Engineer: The target is a plasmid stabilization protein from Burkholderiaceae, possibly a single domain of it. Its sequence: MDLKFLHEALDRLETDAGFDHDLPQAVVRAYRKRLAVFRSATSRHDLLASRSLGMTCQAGGGRCRASLIDNFALVFEIVDDDSLVTVVSINSVESEMSI
The starting binder is an antibody Fv, heavy chain then light chain: VH: EVQLQESGPSLVKPSQTLSLTCSVTGDSVRKLVLSWIRKFPGNKLEYMGYILKSGSTVYHPSLKSRISITRDTSKNQYYLQLNSVTTEDTATYYCASDDKQVWGAGTTVTVSS VL: DIVLTQSPATLSVTPGDSVSLSCRASQSVYKFLHWYQQKSHESPRLLIKYASTLESGIPSRFSGSGSGTDFTLSINSVETEDFGMYFCQQILGELPTFGGGTKLEIK

Computed backbone of the complex, before any changes:
């Protein structure tokens, strides 16, 4: 599937090996592994079937989450009409889930 | 180039619903990440929430029970609805496109009897 | 929630002075921090993205530094058009938040 990014830094974390925005290296590696799964998938069904993602989505299927490592999570959305994943954020779990 | 313009009432009574419209030109609302931000009289900014390209929304936790952000792709507009307003909701309201870094001019809304 | 504390609240300077504005986060936001300028009766304008990257069209007298919890916006030789409000914003969280602002005013 194609990827779009809410912020250009999220794109650069994938495309520039020397760039980490001072994130922990393990988090950046986990992030890149998740993006590789998104790029290789052909549909929402392929993403939901992936055991390595372990993803959960909102009712209605727009916004989704996958755990990375430590207290980080990857937030993204799946746009079925365009076969697109929009990467929204890499969040610390306690700040992102404070509802 | 993307351009945003707010419209709506300048005066709303307490307990009523504030409804604002943002008209978008230069790109489709379905291709943008679109937000509402407000500035209080004391020059404090609050990021109220946004709507993603999928139509999913993210809201400030303090507003979640009374805020709604929606869009209409046929009119190329998106909307803010804030229920049960009080005088503390008096502010200048901005629509913005986060991924284009473009802001509307702002519209001042006073909540008063 | 990530709280951003800006200091000083007000900074009075003469044009030509060099100044630094502080933004401190309650927890690490790494480099996920923007700086905005807002002049009277105008919309906010992005100056610095991701702590240190100058936005296109912004004068080179503006610079940003820092990572984690402590961030600085610097203005070398303040111009008369630079007076107004300055806000930091964190974008690490799914919901961005703003600092309380610093007013830059003429002495």
């Amino acid at each position: 599937m194609d990827l779009k990014f809410l912020h250009e830094a999220l794109d650069r974390l994938e495309t520039d090996a020397g760039f980490d925005h001072d994130l922990p290296q393990a988090v950046v590696r986990a992030y890149r592994k998740r993006l590789a799964v998104f790029r290789s998938a052909t549909s929402r069904h392929d993403l939901l079937a992936s055991r390595s993602l372990g993803m959960t989505c909102q009712a209605g299927g727009g916004r989704c989450r996958a755990s990375l490592i430590d207290n980080f999570a990857l937030v993204f959305e799946i746009v079925d009409d365009d076969s697109l994943v929009t990467v929204v954020s890499i969040n610390s779990v306690e700040s992102e889930m404070s509802i | 180039e993307v351009q945003l313009q707010e419209s709506g009432p300048s005066l709303v009574k307490p307990s009523q619903t504030l409804s604002l419209t943002c008209s978008v030109t230069g790109d489709s609302v379905r291709k943008l990440v679109l937000s509402w931000i407000r500035k209080f009289p004391g020059n404090k900014l609050e990021y109220m929430g946004y709507i993603l390209k999928s139509g999913s929304t993210v809201y400030h936790p303090s507003l979640k029970s009374r805020i709604s952000i929606t869009r209409d792709t046929s009119k190329n507009q998106y909307y803010l609805q804030l229920n049960s307003v009080t005088t503390e909701d008096t502010a200048t309201y901005y629509c913005a496109s986060d991924d284009k870094q473009v802001w509307g001019a702002g519209t001042t809304v006073t909540v008063s009897s | 929630d990530i709280v951003l504390t800006q200091s000083p609240a007000t900074l009075s300077v003469t044009p030509g002075d060099s100044v630094s504005l502080s933004c401190r986060a309650s927890q690490s936001v790494y480099k996920f921090l923007h700086w905005y300028q807002q002049k009277s009766h105008e919309s906010p304008r992005l100056l610095i993205k991701y702590a240190s990257t100058l936005e296109s069209g912004i004068p080179s007298r503006f610079s940003g530094s820092g990572s984690g919890t402590d961030f600085t916006l610097s203005i070398n030789s303040v111009e008369t058009e630079d007076f107004g409000m300055y806000f930091c914003q964190q974008i690490l969280g799914e919901l961005p938040t703003f600092g309380g602002g610093t007013k830059l005013e003429i002495k």
Where does it sit, and how far can the answers be trusted?

Analyst: Every structure and every binding effect discussed here is computed; none is a laboratory measurement. Numbering runs sequentially along each chain. The modelled site combines strands, a short helical stretch and loops. It offers greasy spots (target Leu6, Leu23, Phe72, Val75, Val88) among charges: Lys4, Arg63 and Arg65 are positive, while Glu8, Asp22 and Glu77 are negative. The heavy chain covers Leu6, Arg63, Glu77 and Val88. The light chain covers His7 to Ala9 and His21 to Pro24, and its Glu94 forms a salt bridge with target Arg63.

Engineer: The first round is heavy Val33→Phe, in CDR-H1. What happens?

Analyst: Predicted affinity increases, and the edited design becomes the incumbent. Val33 rests against target Leu6; Phe33 keeps that contact and adds Thr86. The larger aromatic surface probably helps by covering more of this patch.

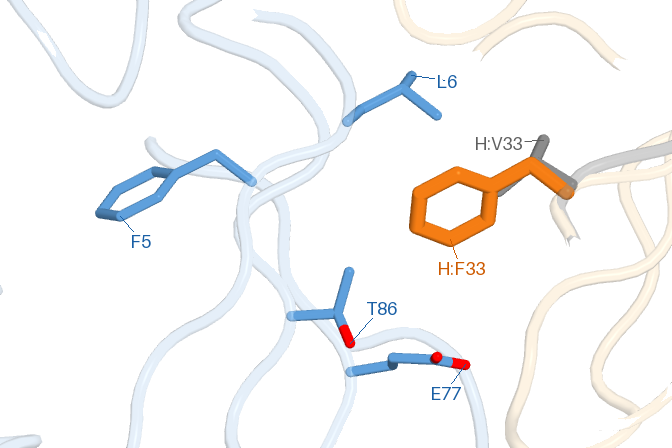
Heavy Val33→Phe with target Phe5, Leu6, Glu77 and Thr86; the old side chain is gray, the new one orange and the target's residues blue. Here and below, any dashes link polar atoms that lie close in one sampled model; the discussion ignores those that don't recur across predictions.

Engineer: On that incumbent, heavy Lys53→Leu in CDR-H2. Does losing the charge matter?

Analyst: The edited design is a better predicted binder and takes over as the incumbent. Lys53 bonds to target Glu77 only through its backbone. Leu53 gives that up and lies against Lys4 and Thr86 instead. An uncharged, greasy side chain seems to suit this spot. Other contacts move too: the backbones of heavy Lys31 and light Lys31 hydrogen-bond to Lys4 and His21, while heavy Arg30 loses its salt bridge with Asp82 and light Gln27 leaves Val93.

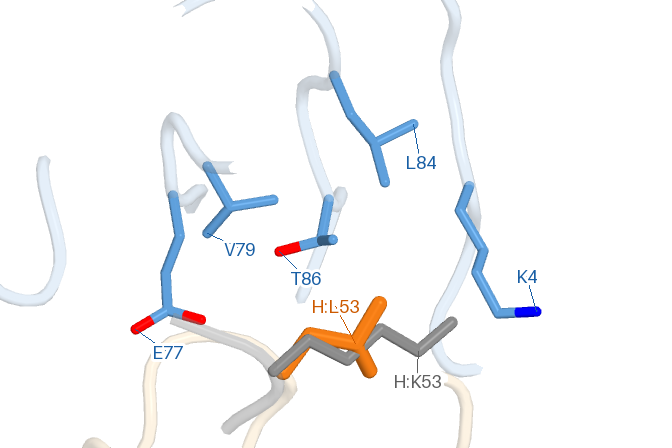
Heavy Lys53→Leu with target Lys4, Glu77, Val79, Leu84 and Thr86.

Engineer: Next door, heavy Leu52→Thr, also in CDR-H2. This trades a greasy side chain for a smaller, polar one.

Analyst: It is expected to be a weaker binder, so the incumbent stays. Leu52 touches target Arg63, Glu77 and Val88. Thr52 hydrogen-bonds to Glu77 but loses the other two, and heavy Val58 also comes away from Arg63. The likely reason is that one polar bond does not repay the lost greasy contact.

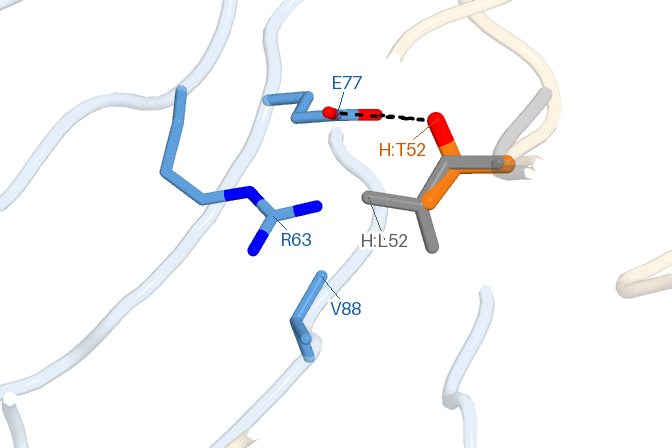
Heavy Leu52→Thr with target Arg63, Glu77 and Val88.

Engineer: Over to the light chain: Lys31→Tyr in CDR-L1, beside target His21 and Asp22.

Analyst: Predicted affinity decreases, and the edit is not carried forward. Tyr31 still covers His21 and Asp22, but the backbone-to-backbone hydrogen bond with His21 disappears. Light Phe32 gains Ala9. Giving up a positive charge close to acidic Asp22 may also count against Tyr.

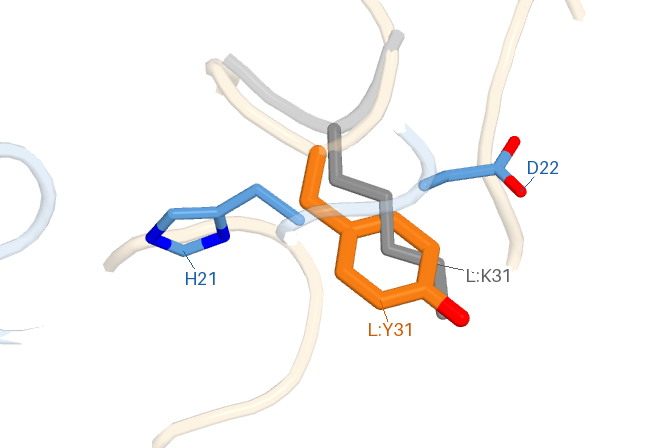
Light Lys31→Tyr with target His21 and Asp22.

Engineer: Heavy Ser56→Ala, in CDR-H2, removes a hydroxyl. What does the incumbent lose?

Analyst: Nothing clear; predicted affinity is about the same, and the incumbent stays. Ser56 makes only glancing contact with target Gln58, Arg63 and Glu77, and Ala56 grazes Glu77 alone. With so little contact to lose, a flat result is unsurprising. Elsewhere, the side chain of heavy Lys64 picks up a hydrogen bond to the backbone of Ser98.

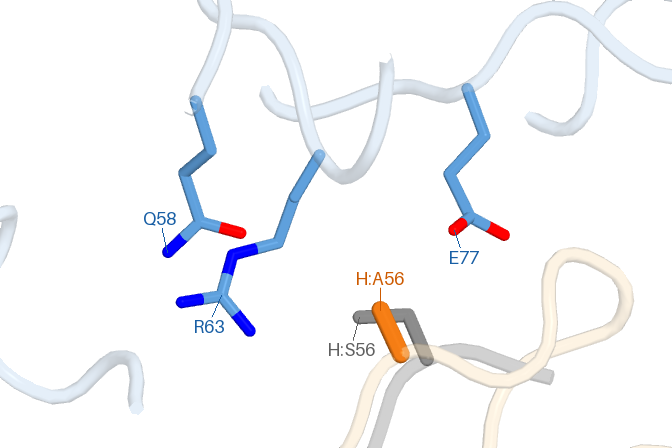
Heavy Ser56→Ala with target Gln58, Arg63 and Glu77.

Engineer: Same position, larger side chain: heavy Ser56→His.

Analyst: This one is a poorer predicted binder, and the incumbent is unchanged. His56 does rest on target Arg63, but heavy Leu52 and Val58 both lose their contacts with that residue. The bulkier ring probably displaces neighbors that were already using Arg63.

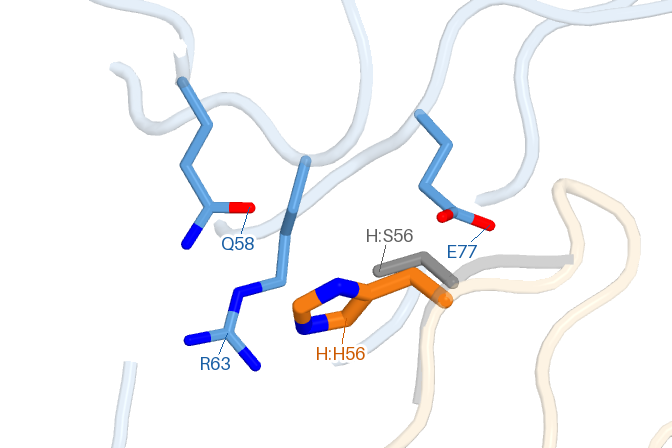
Heavy Ser56→His with target Gln58, Arg63 and Glu77.

Engineer: Now light Gly93→Asn in CDR-L3, which gives a bare position a side chain.

Analyst: Predicted affinity is higher, and Asn93 joins the incumbent. Gly93 barely meets target Asn91. Asn93 sits firmly against it, and its side chain hydrogen-bonds to the backbone of Ser92. Neighboring light Glu94 also gains a hydrogen bond to Asn91. A short polar side chain appears to match this polar edge.

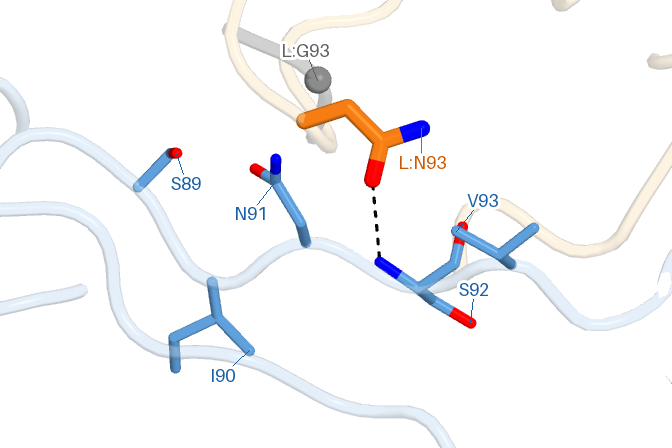
Light Gly93→Asn with target Ser89, Ile90, Asn91, Ser92 and Val93.

Engineer: One residue earlier in the same loop, light Leu92→Lys.

Analyst: The result is expected to be a stronger binder, and it becomes the incumbent. Leu92 has only a slight touch on target Ile90, whereas the Lys92 side chain hydrogen-bonds to the backbone of Ile90 and to Ser92. The inference is that a polar group can use this stretch where a greasy one cannot. In addition, heavy Tyr50 now reaches Leu6 and light Phe32 reaches Leu10.

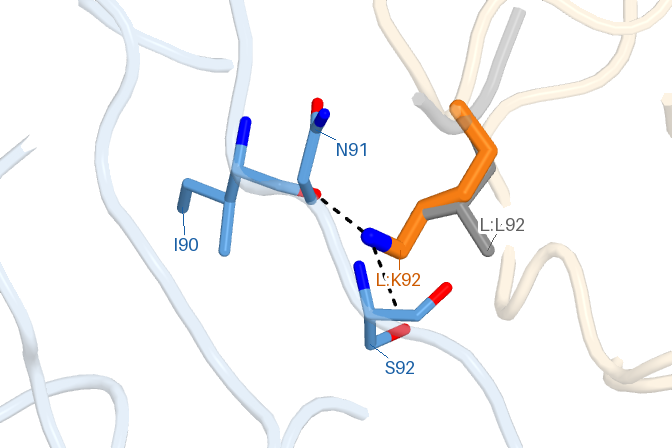
Light Leu92→Lys with target Ile90, Asn91 and Ser92.

Engineer: Light Leu95→Tyr, still in CDR-L3. Does an aromatic ring find a partner there?

Analyst: Predicted affinity hardly moves, so the incumbent stays. Neither Leu95 nor Tyr95 holds a steady contact with the target, which fits the small effect. Heavy Tyr50 loses Leu6 and light Glu94 loses Val75, yet those losses bring no clear penalty, and the contacts do not say why.

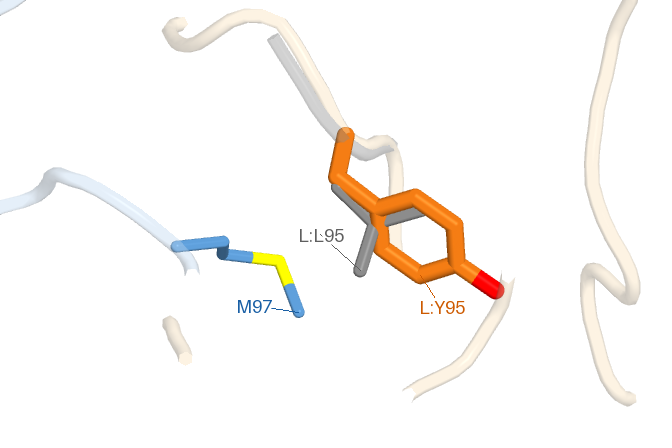
Light Leu95→Tyr with target Met97.

Engineer: Heavy Asp99→Glu, in CDR-H3, keeps the charge and lengthens the side chain.

Analyst: The two are predicted to bind about equally well, and Asp99 remains. Either acid forms a salt bridge with target Lys4, so the shared negative charge plausibly matters more than the length. Light Phe32 swaps Leu10 for His7.

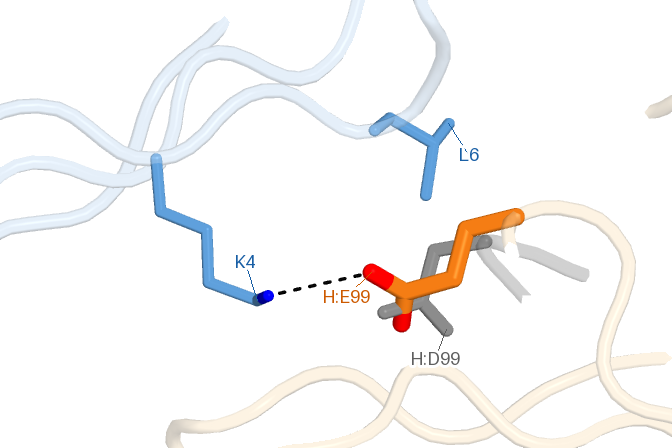
Heavy Asp99→Glu with target Lys4 and Leu6.

Engineer: Back to light 93, with Asn93→Gln. The amide is kept, one carbon further out.

Analyst: Predicted affinity falls sharply, and the incumbent keeps Asn93. Gln93 loses the bond to the Ser92 backbone and only skims target Asn91 and Ser95. Heavy Val58 also leaves Arg63, light Lys31 loses its backbone bond to His21, and light Phe32 leaves Leu10. Since the chemistry is the same, the extra length is the probable culprit.

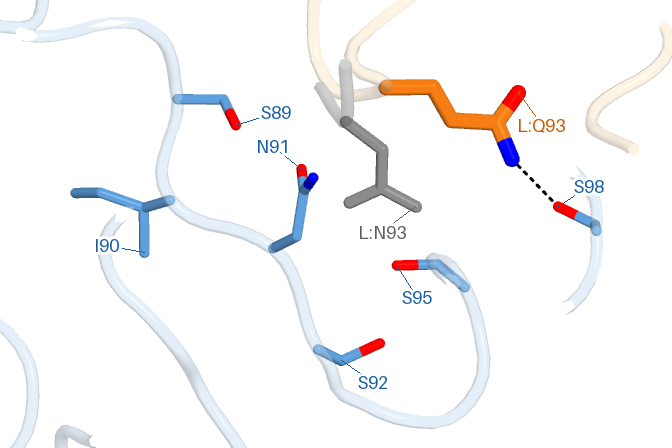
Light Asn93→Gln with target Ser89, Ile90, Asn91, Ser92, Ser95 and Ser98.

Engineer: Heavy Phe33→Val puts the starting residue back, now with the later edits around it.

Analyst: There is no clear change in predicted affinity, and the incumbent keeps Phe33. Phe33 touches target Lys4, Phe5, Leu6 and Thr86; Val33 keeps only Leu6. Heavy Lys31 loses its backbone bond to Lys4, and heavy Leu53 leaves Thr86. In return, heavy Arg30 forms a salt bridge with Asp82, and the Leu53 backbone bonds to Glu77. Those gains may offset the losses, so the benefit of Phe33 seems to depend on its surroundings.

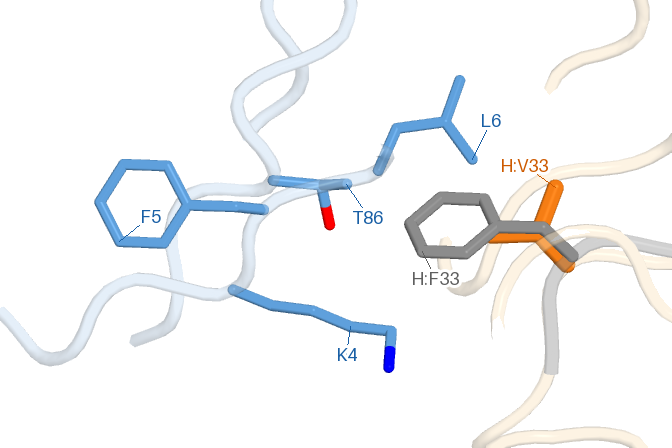
Heavy Phe33→Val with target Lys4, Phe5, Leu6 and Thr86.

Engineer: Heavy Tyr50→Phe, in CDR-H2, removes just a hydroxyl.

Analyst: Predicted affinity stays level, and the edit is not adopted. Both rings rest on target Leu6. The hydroxyl has no listed partner on the target, which fits its loss going unnoticed.

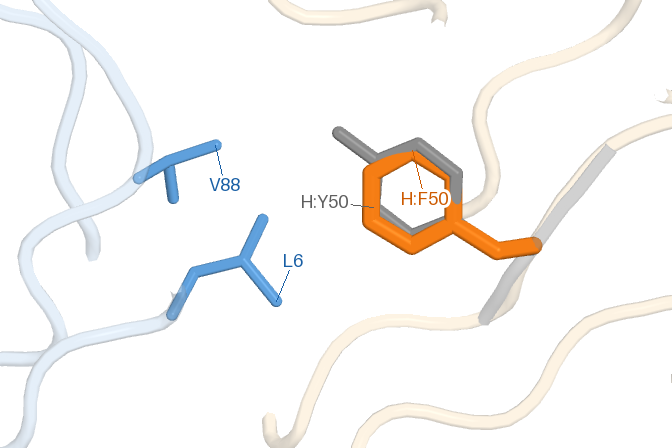
Heavy Tyr50→Phe with target Leu6 and Val88.

Engineer: And the larger ring there, heavy Tyr50→Trp?

Analyst: Again the prediction is a near tie, and Tyr50 stays in the incumbent. Trp50 keeps target Leu6 and adds Val88. Meanwhile light Phe32 leaves Leu23, and the light Tyr50 side chain drops its hydrogen bond to the Ala9 backbone. Gain and loss may simply cancel.

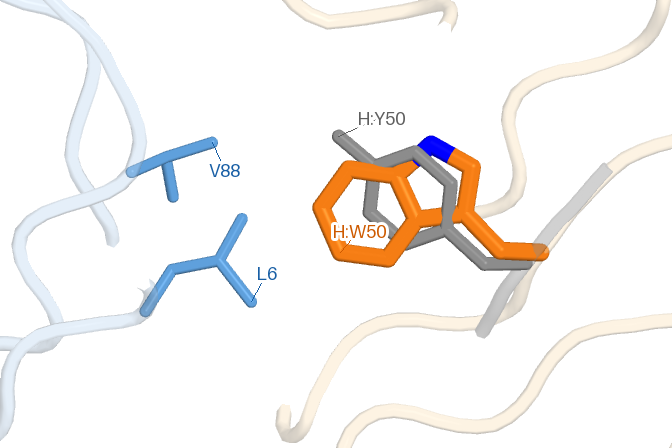
Heavy Tyr50→Trp with target Leu6 and Val88.

Engineer: Heavy Ser56→Asp brings a negative charge near both target Arg63 and Glu77.

Analyst: It binds about as well as the incumbent by prediction, so Ser56 stays. Asp56 gains a salt bridge with Arg63, a hydrogen bond to that residue's backbone and contact with Gly62. It also sits near Glu77, and that like-charge repulsion may cancel the benefit. Light Phe32 loses Leu10.

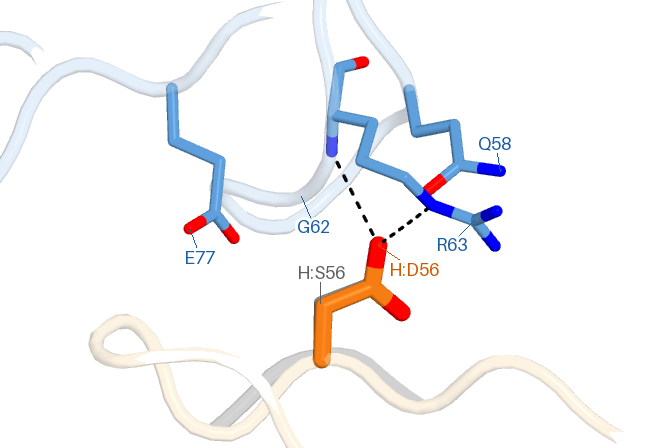
Heavy Ser56→Asp with target Gln58, Gly62, Arg63 and Glu77.

Engineer: Which design stands at the end, and what does this target want from a binder?

Analyst: The overall best carries heavy Val33→Phe and Lys53→Leu with light Gly93→Asn and Leu92→Lys, and its predicted affinity is far higher than the starting design's.
The final design, heavy chain then light chain: VH: EVQLQESGPSLVKPSQTLSLTCSVTGDSVRKLFLSWIRKFPGNKLEYMGYILLSGSTVYHPSLKSRISITRDTSKNQYYLQLNSVTTEDTATYYCASDDKQVWGAGTTVTVSS VL: DIVLTQSPATLSVTPGDSVSLSCRASQSVYKFLHWYQQKSHESPRLLIKYASTLESGIPSRFSGSGSGTDFTLSINSVETEDFGMYFCQQIKNELPTFGGGTKLEIK

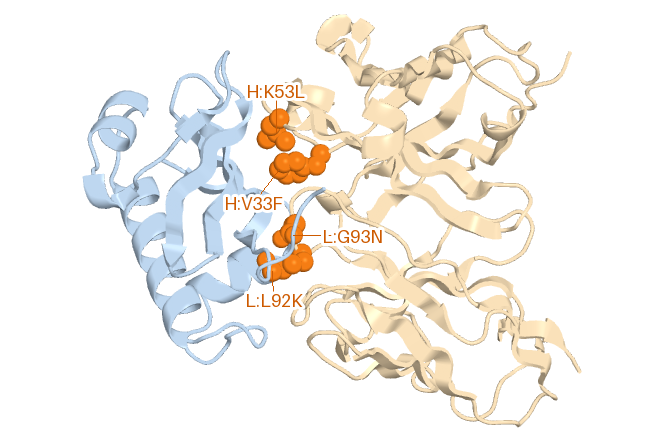
The whole final complex, with the target pale blue, the binder pale orange and the side chains that differ from the start as orange spheres.

On the heavy chain, the predictions favor greasy side chains at 52 and 53, over Arg63, Glu77 and Val88 and over Lys4 and Thr86. An aromatic at 50 suits Leu6, with little to choose between Tyr, Phe and Trp. Phe33 helps early, but Val does as well later, so its value is uncertain. An acid at 99 pairs with Lys4. Position 56 tolerates Ser, Ala or Asp, but His is best avoided.

On the light chain, Lys31 beside His21 and Asp22 is preferred to Tyr. Lys92 and Asn93 suit the polar edge from Ile90 to Ser92; at 93, Gly is weaker and Gln much worse. Position 95 appears to matter little. Light Lys49 with Glu8, Tyr50 over Glu8 to His21, and Glu94 with Arg63 and Arg65 also carry the modelled interface, though no round tests them directly.

The broad advice is to match charges, keep the greasy center greasy, and avoid extra length or bulk where neighbors already hold the target.